Client: The target is a metal-sulfur cluster biosynthetic enzyme from Pseudonocardiaceae: MELTERVREALNTIIDPCSVVAGAPVGLVDLGLVRQLTVTPAPDGAAVLVRIGVTEPACLMGASFVVRAKEVLDAIPEISTVDVGLDHAADWTPDDIAPAYQLRLAEVRSTRGPTTDRKT

The starting nanobody, numbered sequentially along its chain, is: QVQLQESGGGLVQAGGSLRLSCAASGTISNIIFSGWYRQAPGKEREFVAAIDILDIRLYADSVKGRFTISRDNAKNTVYLQMNSLKPEDTAVYYCAVERSGGYYLGGSSYWGQGTQVTVSS

Predicted complex (target, then binder):
Amino acid sequence: MELTERVREALNTIIDPCSVVAGAPVGLVDLGLVRQLTVTPAPDGAAVLVRIGVTEPACLMGASFVVRAKEVLDAIPEISTVDVGLDHAADWTPDDIAPAYQLRLAEVRSTRGPTTDRKT
Amino acid sequence: QVQLQESGGGLVQAGGSLRLSCAASGTISNIIFSGWYRQAPGKEREFVAAIDILDIRLYADSVKGRFTISRDNAKNTVYLQMNSLKPEDTAVYYCAVERSGGYYLGGSSYWGQGTQVTVSS
């Protein structure tokens, strides 16, 4: 498995807490929050740059995603340097969600039904 | 609306301890993230610690091993135990929570007014 794909898999283990409430847990990659990922070879290992977006401009969880991303990437022995930061472009939309996860959300919404948690 | 009330700040000598509390009231269902942030004069607000709905606890590197976040769900209160305090921990500490709007159609962040922590050498 290529290092870039291993990096993406590691980042995707970071579960968005909003997705737990939605009933369909999802990682940062499938949520479309990995806005930039660059893996560059170097003599002493790879240099990895990651920019993480947020679902809302004032989202509190952005800093915690950066901390978690650094932790999961620091565990990869082939990486010598890790540069994780927030992407401040504020341009994420629900359309950035991976298509397979959008289908899961639609399925969960249809089976969950509003009758147990909502008045009609 | 979520109302956040912080307490526990104050003046302490280096090496000392403080315990911050953040009590949440109002519409507190679906709080998915509770955290502490701090801001020293002339610096950007920085992340300190958080606990999420999955009970995952996260800490900034500068506070790991010295600070502990915990939650009492019966009291809707989040705590930050700060041990081995240093002058560089001096800041206004803010409690913040995020409520989910569901299905990525919106969510809301709520902030406390902040409590001053001053660590003298």

Consultant: All structures and binding changes here are computed predictions, unconfirmed by measurement.

Client: Would I32T, in the binder's CDR1, tighten or loosen the grip?

Consultant: Loosen it, the predictions say. Ile32 rests against the target's Pro17, Cys18, Val21 and Met61, whereas threonine yields no reliable pose. A hydroxyl may suit this greasy patch poorly.

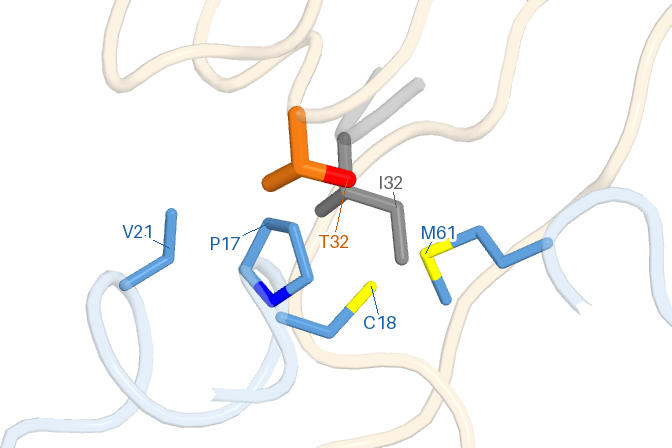
I32T beside target Pro17, Cys18, Val21 and Met61, with the old side chain gray, the new one orange and target residues blue. Throughout, dashed lines are the polar contacts of just the one model drawn; the text follows the consensus of the predictions, so the two can differ.

Client: Good or bad for binding: S108I, in CDR3?

Consultant: Neither, as modelled, so serine stays. It only grazes the target's Glu56, and isoleucine finds no lasting partner to bury its larger surface against.

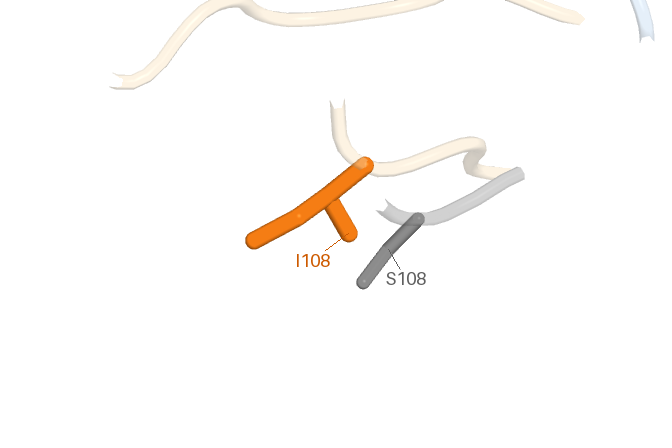
S108I, with no target residue near enough to draw.

Client: Would the nanobody bind better or worse after S109Q, in CDR3?

Consultant: Better, by prediction, making this the running best. Serine hydrogen-bonds to the backbone of target Ala58 and touches Leu60. Glutamine gives up that bond here but lies against both residues, so its longer reach may help.

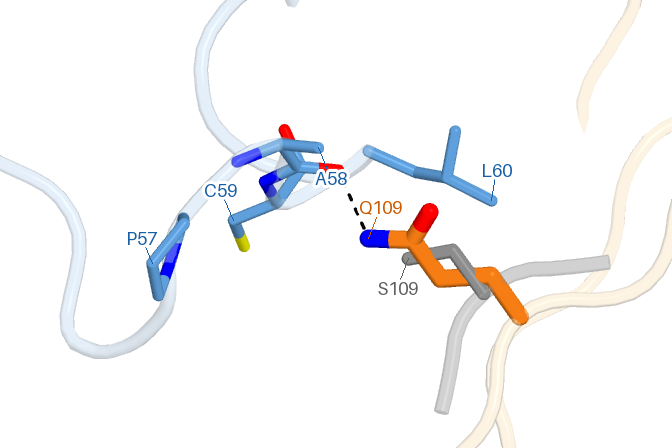
S109Q with target Pro57, Ala58, Cys59 and Leu60.

Client: Is complex formation favoured or disfavoured by L54Y, in CDR2?

Consultant: Strongly disfavoured, in the computation. Leucine nestles against the target's Ile15 and Val20, while tyrosine leaves the placement uncertain. Its rigid, polar-tipped ring may fit poorly among these aliphatic side chains.

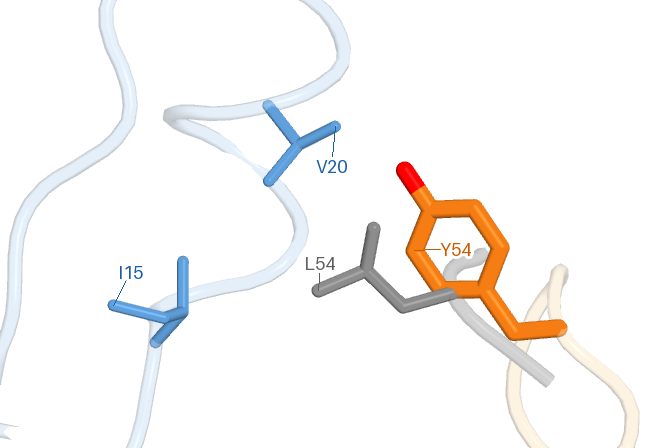
L54Y with target Ile15 and Val20.

Client: Which direction does affinity move with G106S, in CDR3?

Consultant: It is expected to stay put, so glycine remains. Glycine brushes target Glu56, and serine brushes Cys18 instead. Elsewhere, binder Ser100 gains contact with Cys18 while Ile32 loses target Val21 and Met61, changes that may offset each other.

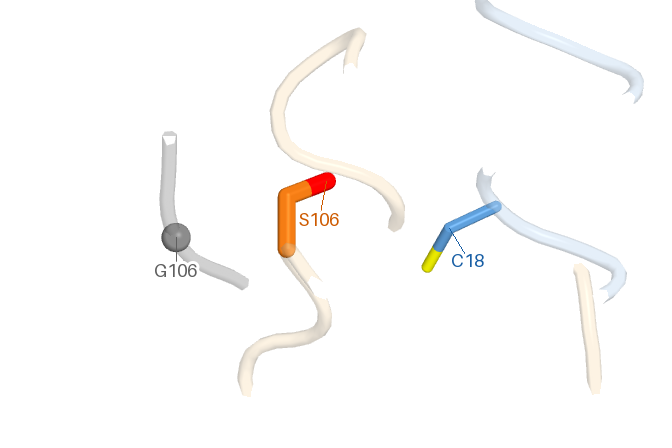
G106S near target Cys18, with the old binder overlaid on the new pose.

Client: Is F33R, in CDR1, an upgrade over the running best?

Consultant: No, it's a large predicted downgrade. Phenylalanine covers the target's Leu60, Met61 and Ser64, and arginine gives no dependable pose. Burying a charge on this mostly nonpolar surface is probably costly.

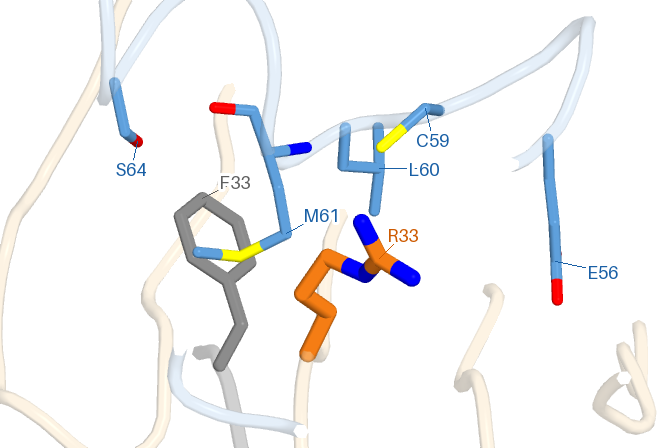
F33R with target Glu56, Cys59, Leu60, Met61 and Ser64.

Client: Would I32F tighten or loosen the grip?

Consultant: Neither, likely, in the model, so isoleucine stays. Phenylalanine meets the same target residues: Pro17, Cys18, Val21 and Met61. The patch seems to accept a ring without rewarding it.

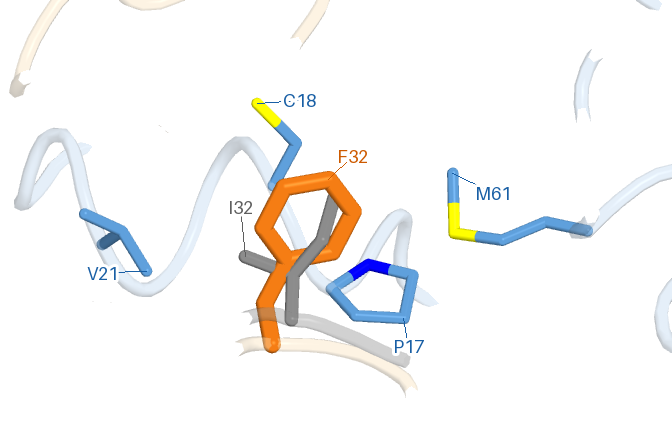
I32F with target Pro17, Cys18, Val21 and Met61.

Client: Good or bad for binding: I32M?

Consultant: Bad, as predicted. Isoleucine's hold on the target patch around Pro17 gives way to an uncertain pose. Methionine is nonpolar too, and the bulkier phenylalanine is tolerated, so flexibility may be the problem.

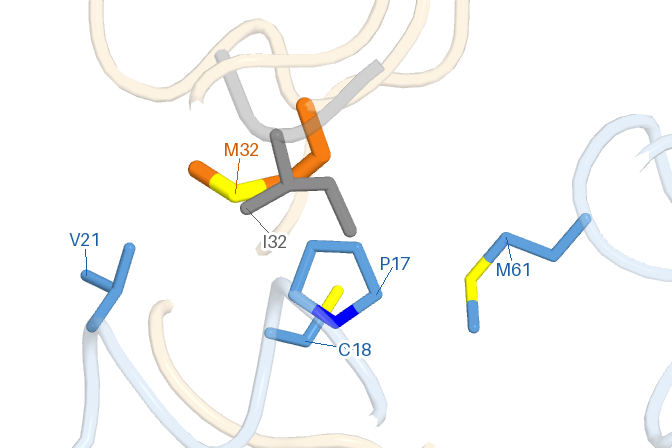
I32M with target Pro17, Cys18, Val21 and Met61.

Client: Better or worse binding after L58Y, in CDR2?

Consultant: Better, as computed, and it joins S109Q in the running best. Leucine touches the target's Ser64, Val67 and Arg68, and tyrosine keeps Ser64 and Arg68. A polar-tipped ring may suit those polar neighbours, though the contacts alone don't explain the gain.

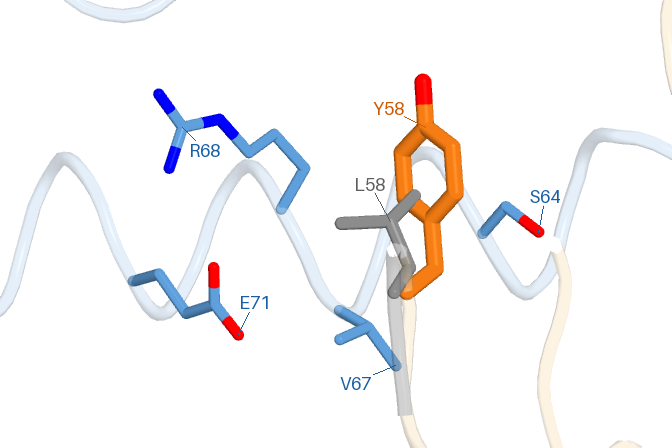
L58Y with target Ser64, Val67, Arg68 and Glu71.

Client: Does I32V favour or disfavour the complex?

Consultant: It is predicted to favour it, so valine is carried forward. It keeps target Pro17, Cys18 and Val21 but releases Met61, which binder Glu98 now touches. Valine has threonine's shape without the hydroxyl, suggesting that a compact, wholly nonpolar group fits best.

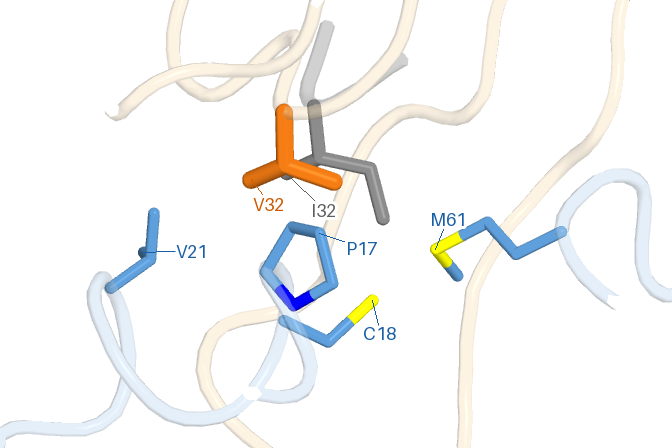
I32V with target Pro17, Cys18, Val21 and Met61.

Client: Which way does affinity move with F33I?

Consultant: Downward, in the prediction. Isoleucine retains the target's Leu60 and Met61 but loses Ser64. Being hydrophobic is apparently insufficient without the ring's breadth.

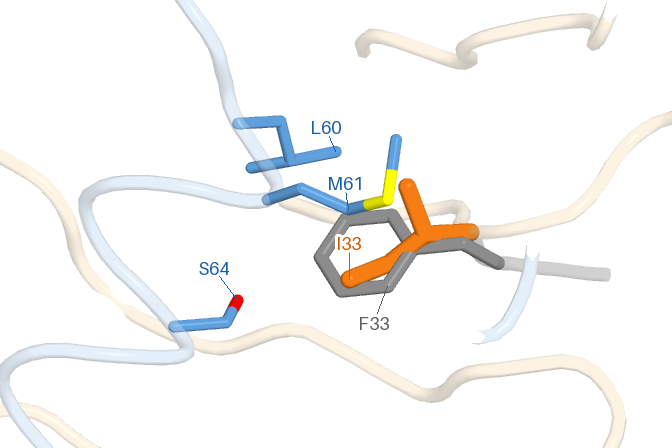
F33I with target Leu60, Met61 and Ser64.

Client: Is F33T an upgrade over the running best?

Consultant: No, it's a modelled downgrade. Of phenylalanine's target partners, threonine keeps only Leu60, and binder Tyr37 loses its hydrogen bond to that residue's backbone. Every replacement tried points to a need for a broad, nonpolar ring.

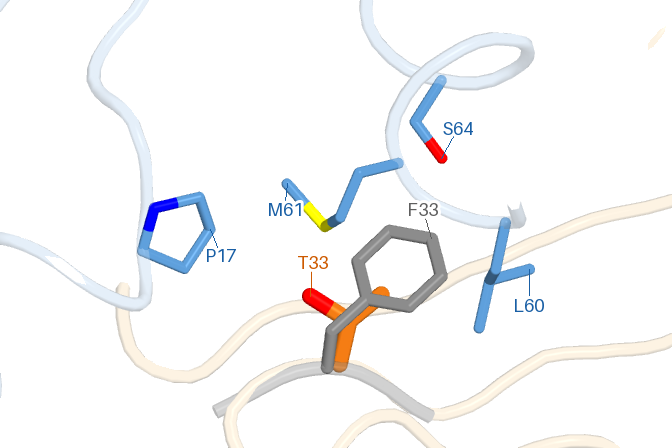
F33T with target Pro17, Leu60, Met61 and Ser64.

Client: Would S100F, in CDR3, tighten or loosen the grip?

Consultant: Neither, by prediction, so serine stays. Phenylalanine adds target Ala22 to serine's contacts with Cys18 and Val21. However, binder Tyr104 slips away from target Ile97 and Leu105, perhaps cancelling the benefit.

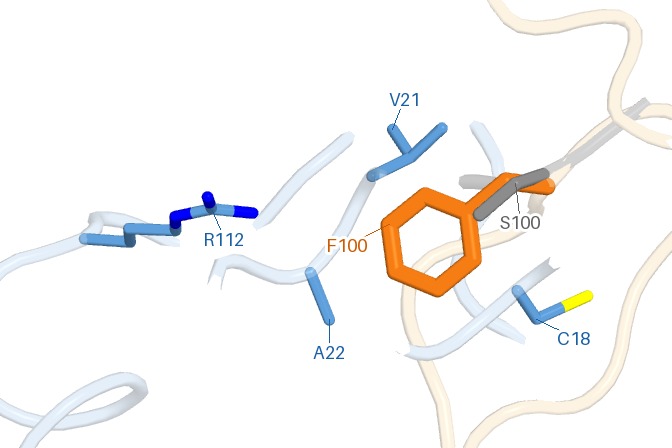
S100F with target Cys18, Val21, Ala22 and Arg112.

Client: Good or bad for binding: E98S, in CDR3?

Consultant: Bad, as modelled. Glutamate sits near the like charge of target Glu56, but it also hydrogen-bonds to the Leu60 backbone and touches Met61. Serine merely skims Leu60, and the pose shifts. Removing the repulsion apparently cannot make up for those lost contacts.

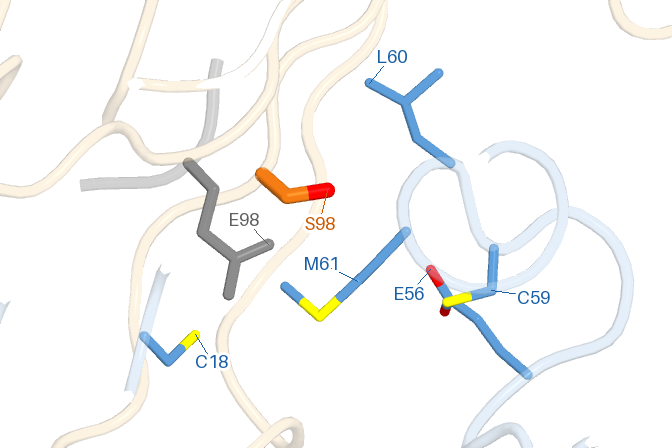
E98S with target Cys18, Glu56, Cys59, Leu60 and Met61.

Client: Better or worse binding after Q109I?

Consultant: Worse, the computation suggests. In the running best, glutamine now hydrogen-bonds to target Glu56 while lying against Ala58 and Leu60. Isoleucine keeps only Leu60. Taken with the serine result, this suggests that both reach and a polar tip matter.

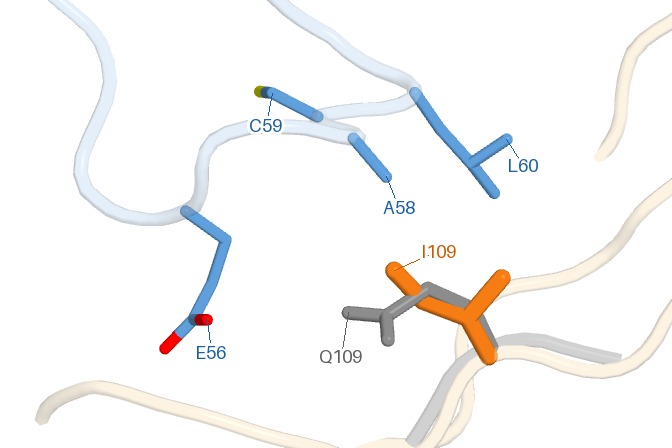
Q109I with target Glu56, Ala58, Cys59 and Leu60.

Client: Is complex formation favoured or disfavoured by L105W, in the binder's CDR3?

Consultant: Neither; it is predicted to be about the same, so leucine remains. Tryptophan keeps leucine's contacts with target Trp92 and Lys119 and adds Thr55 and Pro94, while binder Tyr37 loses some contact with target Leu60. The extra surface brings no evident net gain.

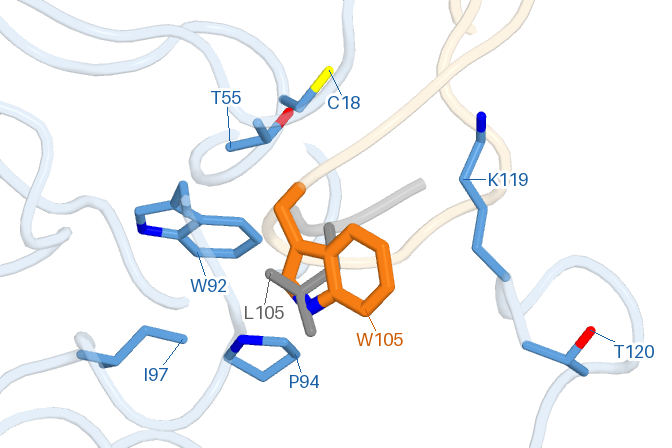
L105W with target Cys18, Thr55, Trp92, Pro94, Ile97, Lys119 and Thr120.

Client: Which direction does affinity move with E98L?

Consultant: Upward, by prediction, so it enters the running best. Leucine gives up the hydrogen bond to target Leu60, but removes the charge near Glu56, keeps Met61 and adds Cys18. Binder Leu105 also gains a backbone hydrogen bond to target Asp16. Unlike serine, leucine probably fills the space while relieving the repulsion.

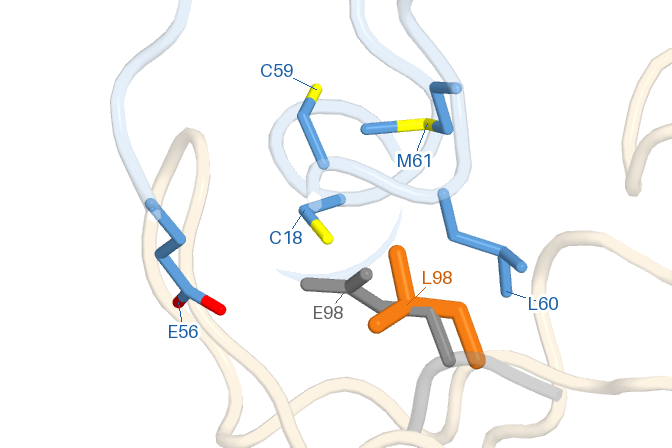
E98L with target Cys18, Glu56, Cys59, Leu60 and Met61.

Client: Which design is best overall?

Consultant: The one combining I32V, L58Y, E98L and S109Q, predicted to bind far better than the start, with a confidently modelled interface: QVQLQESGGGLVQAGGSLRLSCAASGTISNIVFSGWYRQAPGKEREFVAAIDILDIRYYADSVKGRFTISRDNAKNTVYLQMNSLKPEDTAVYYCAVLRSGGYYLGGSQYWGQGTQVTVSS

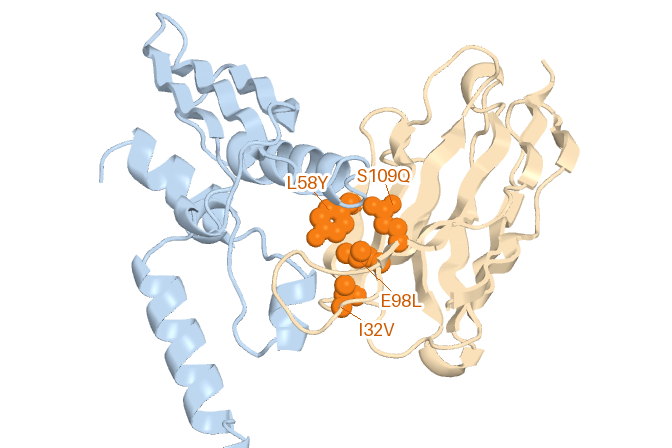
The final complex, with the target pale blue, the binder pale orange and side chains that differ from the start shown as orange spheres.

Client: What does this target want from a binder?

Consultant: The predictions favour nonpolar cover over the target's Leu60 and Met61 and its stretch from Ile15 to Val21. On the binder, that means an aromatic ring at 33, compact valine at 32, and leucine at 54 and 98. Where the target is more polar, they favour tyrosine at 58 and a long hydrogen-bonding side chain at 109.

Binder Tyr37, Ala96 and Trp111 also surround target Leu60, while Phe47 and CDR3's Tyr103, Tyr104 and Leu105 extend the interface. Binder Asp61 and Lys64 form modelled salt bridges with target Lys70 and Glu71. Of these supporting positions, only 105 is varied here.

The predictions argue against charged or smaller residues at binder position 33, threonine or methionine at 32, tyrosine at 54, serine or glutamate at 98, and isoleucine at 109. Extra bulk at 100, 105, 106 or 108 offers no clear predicted benefit.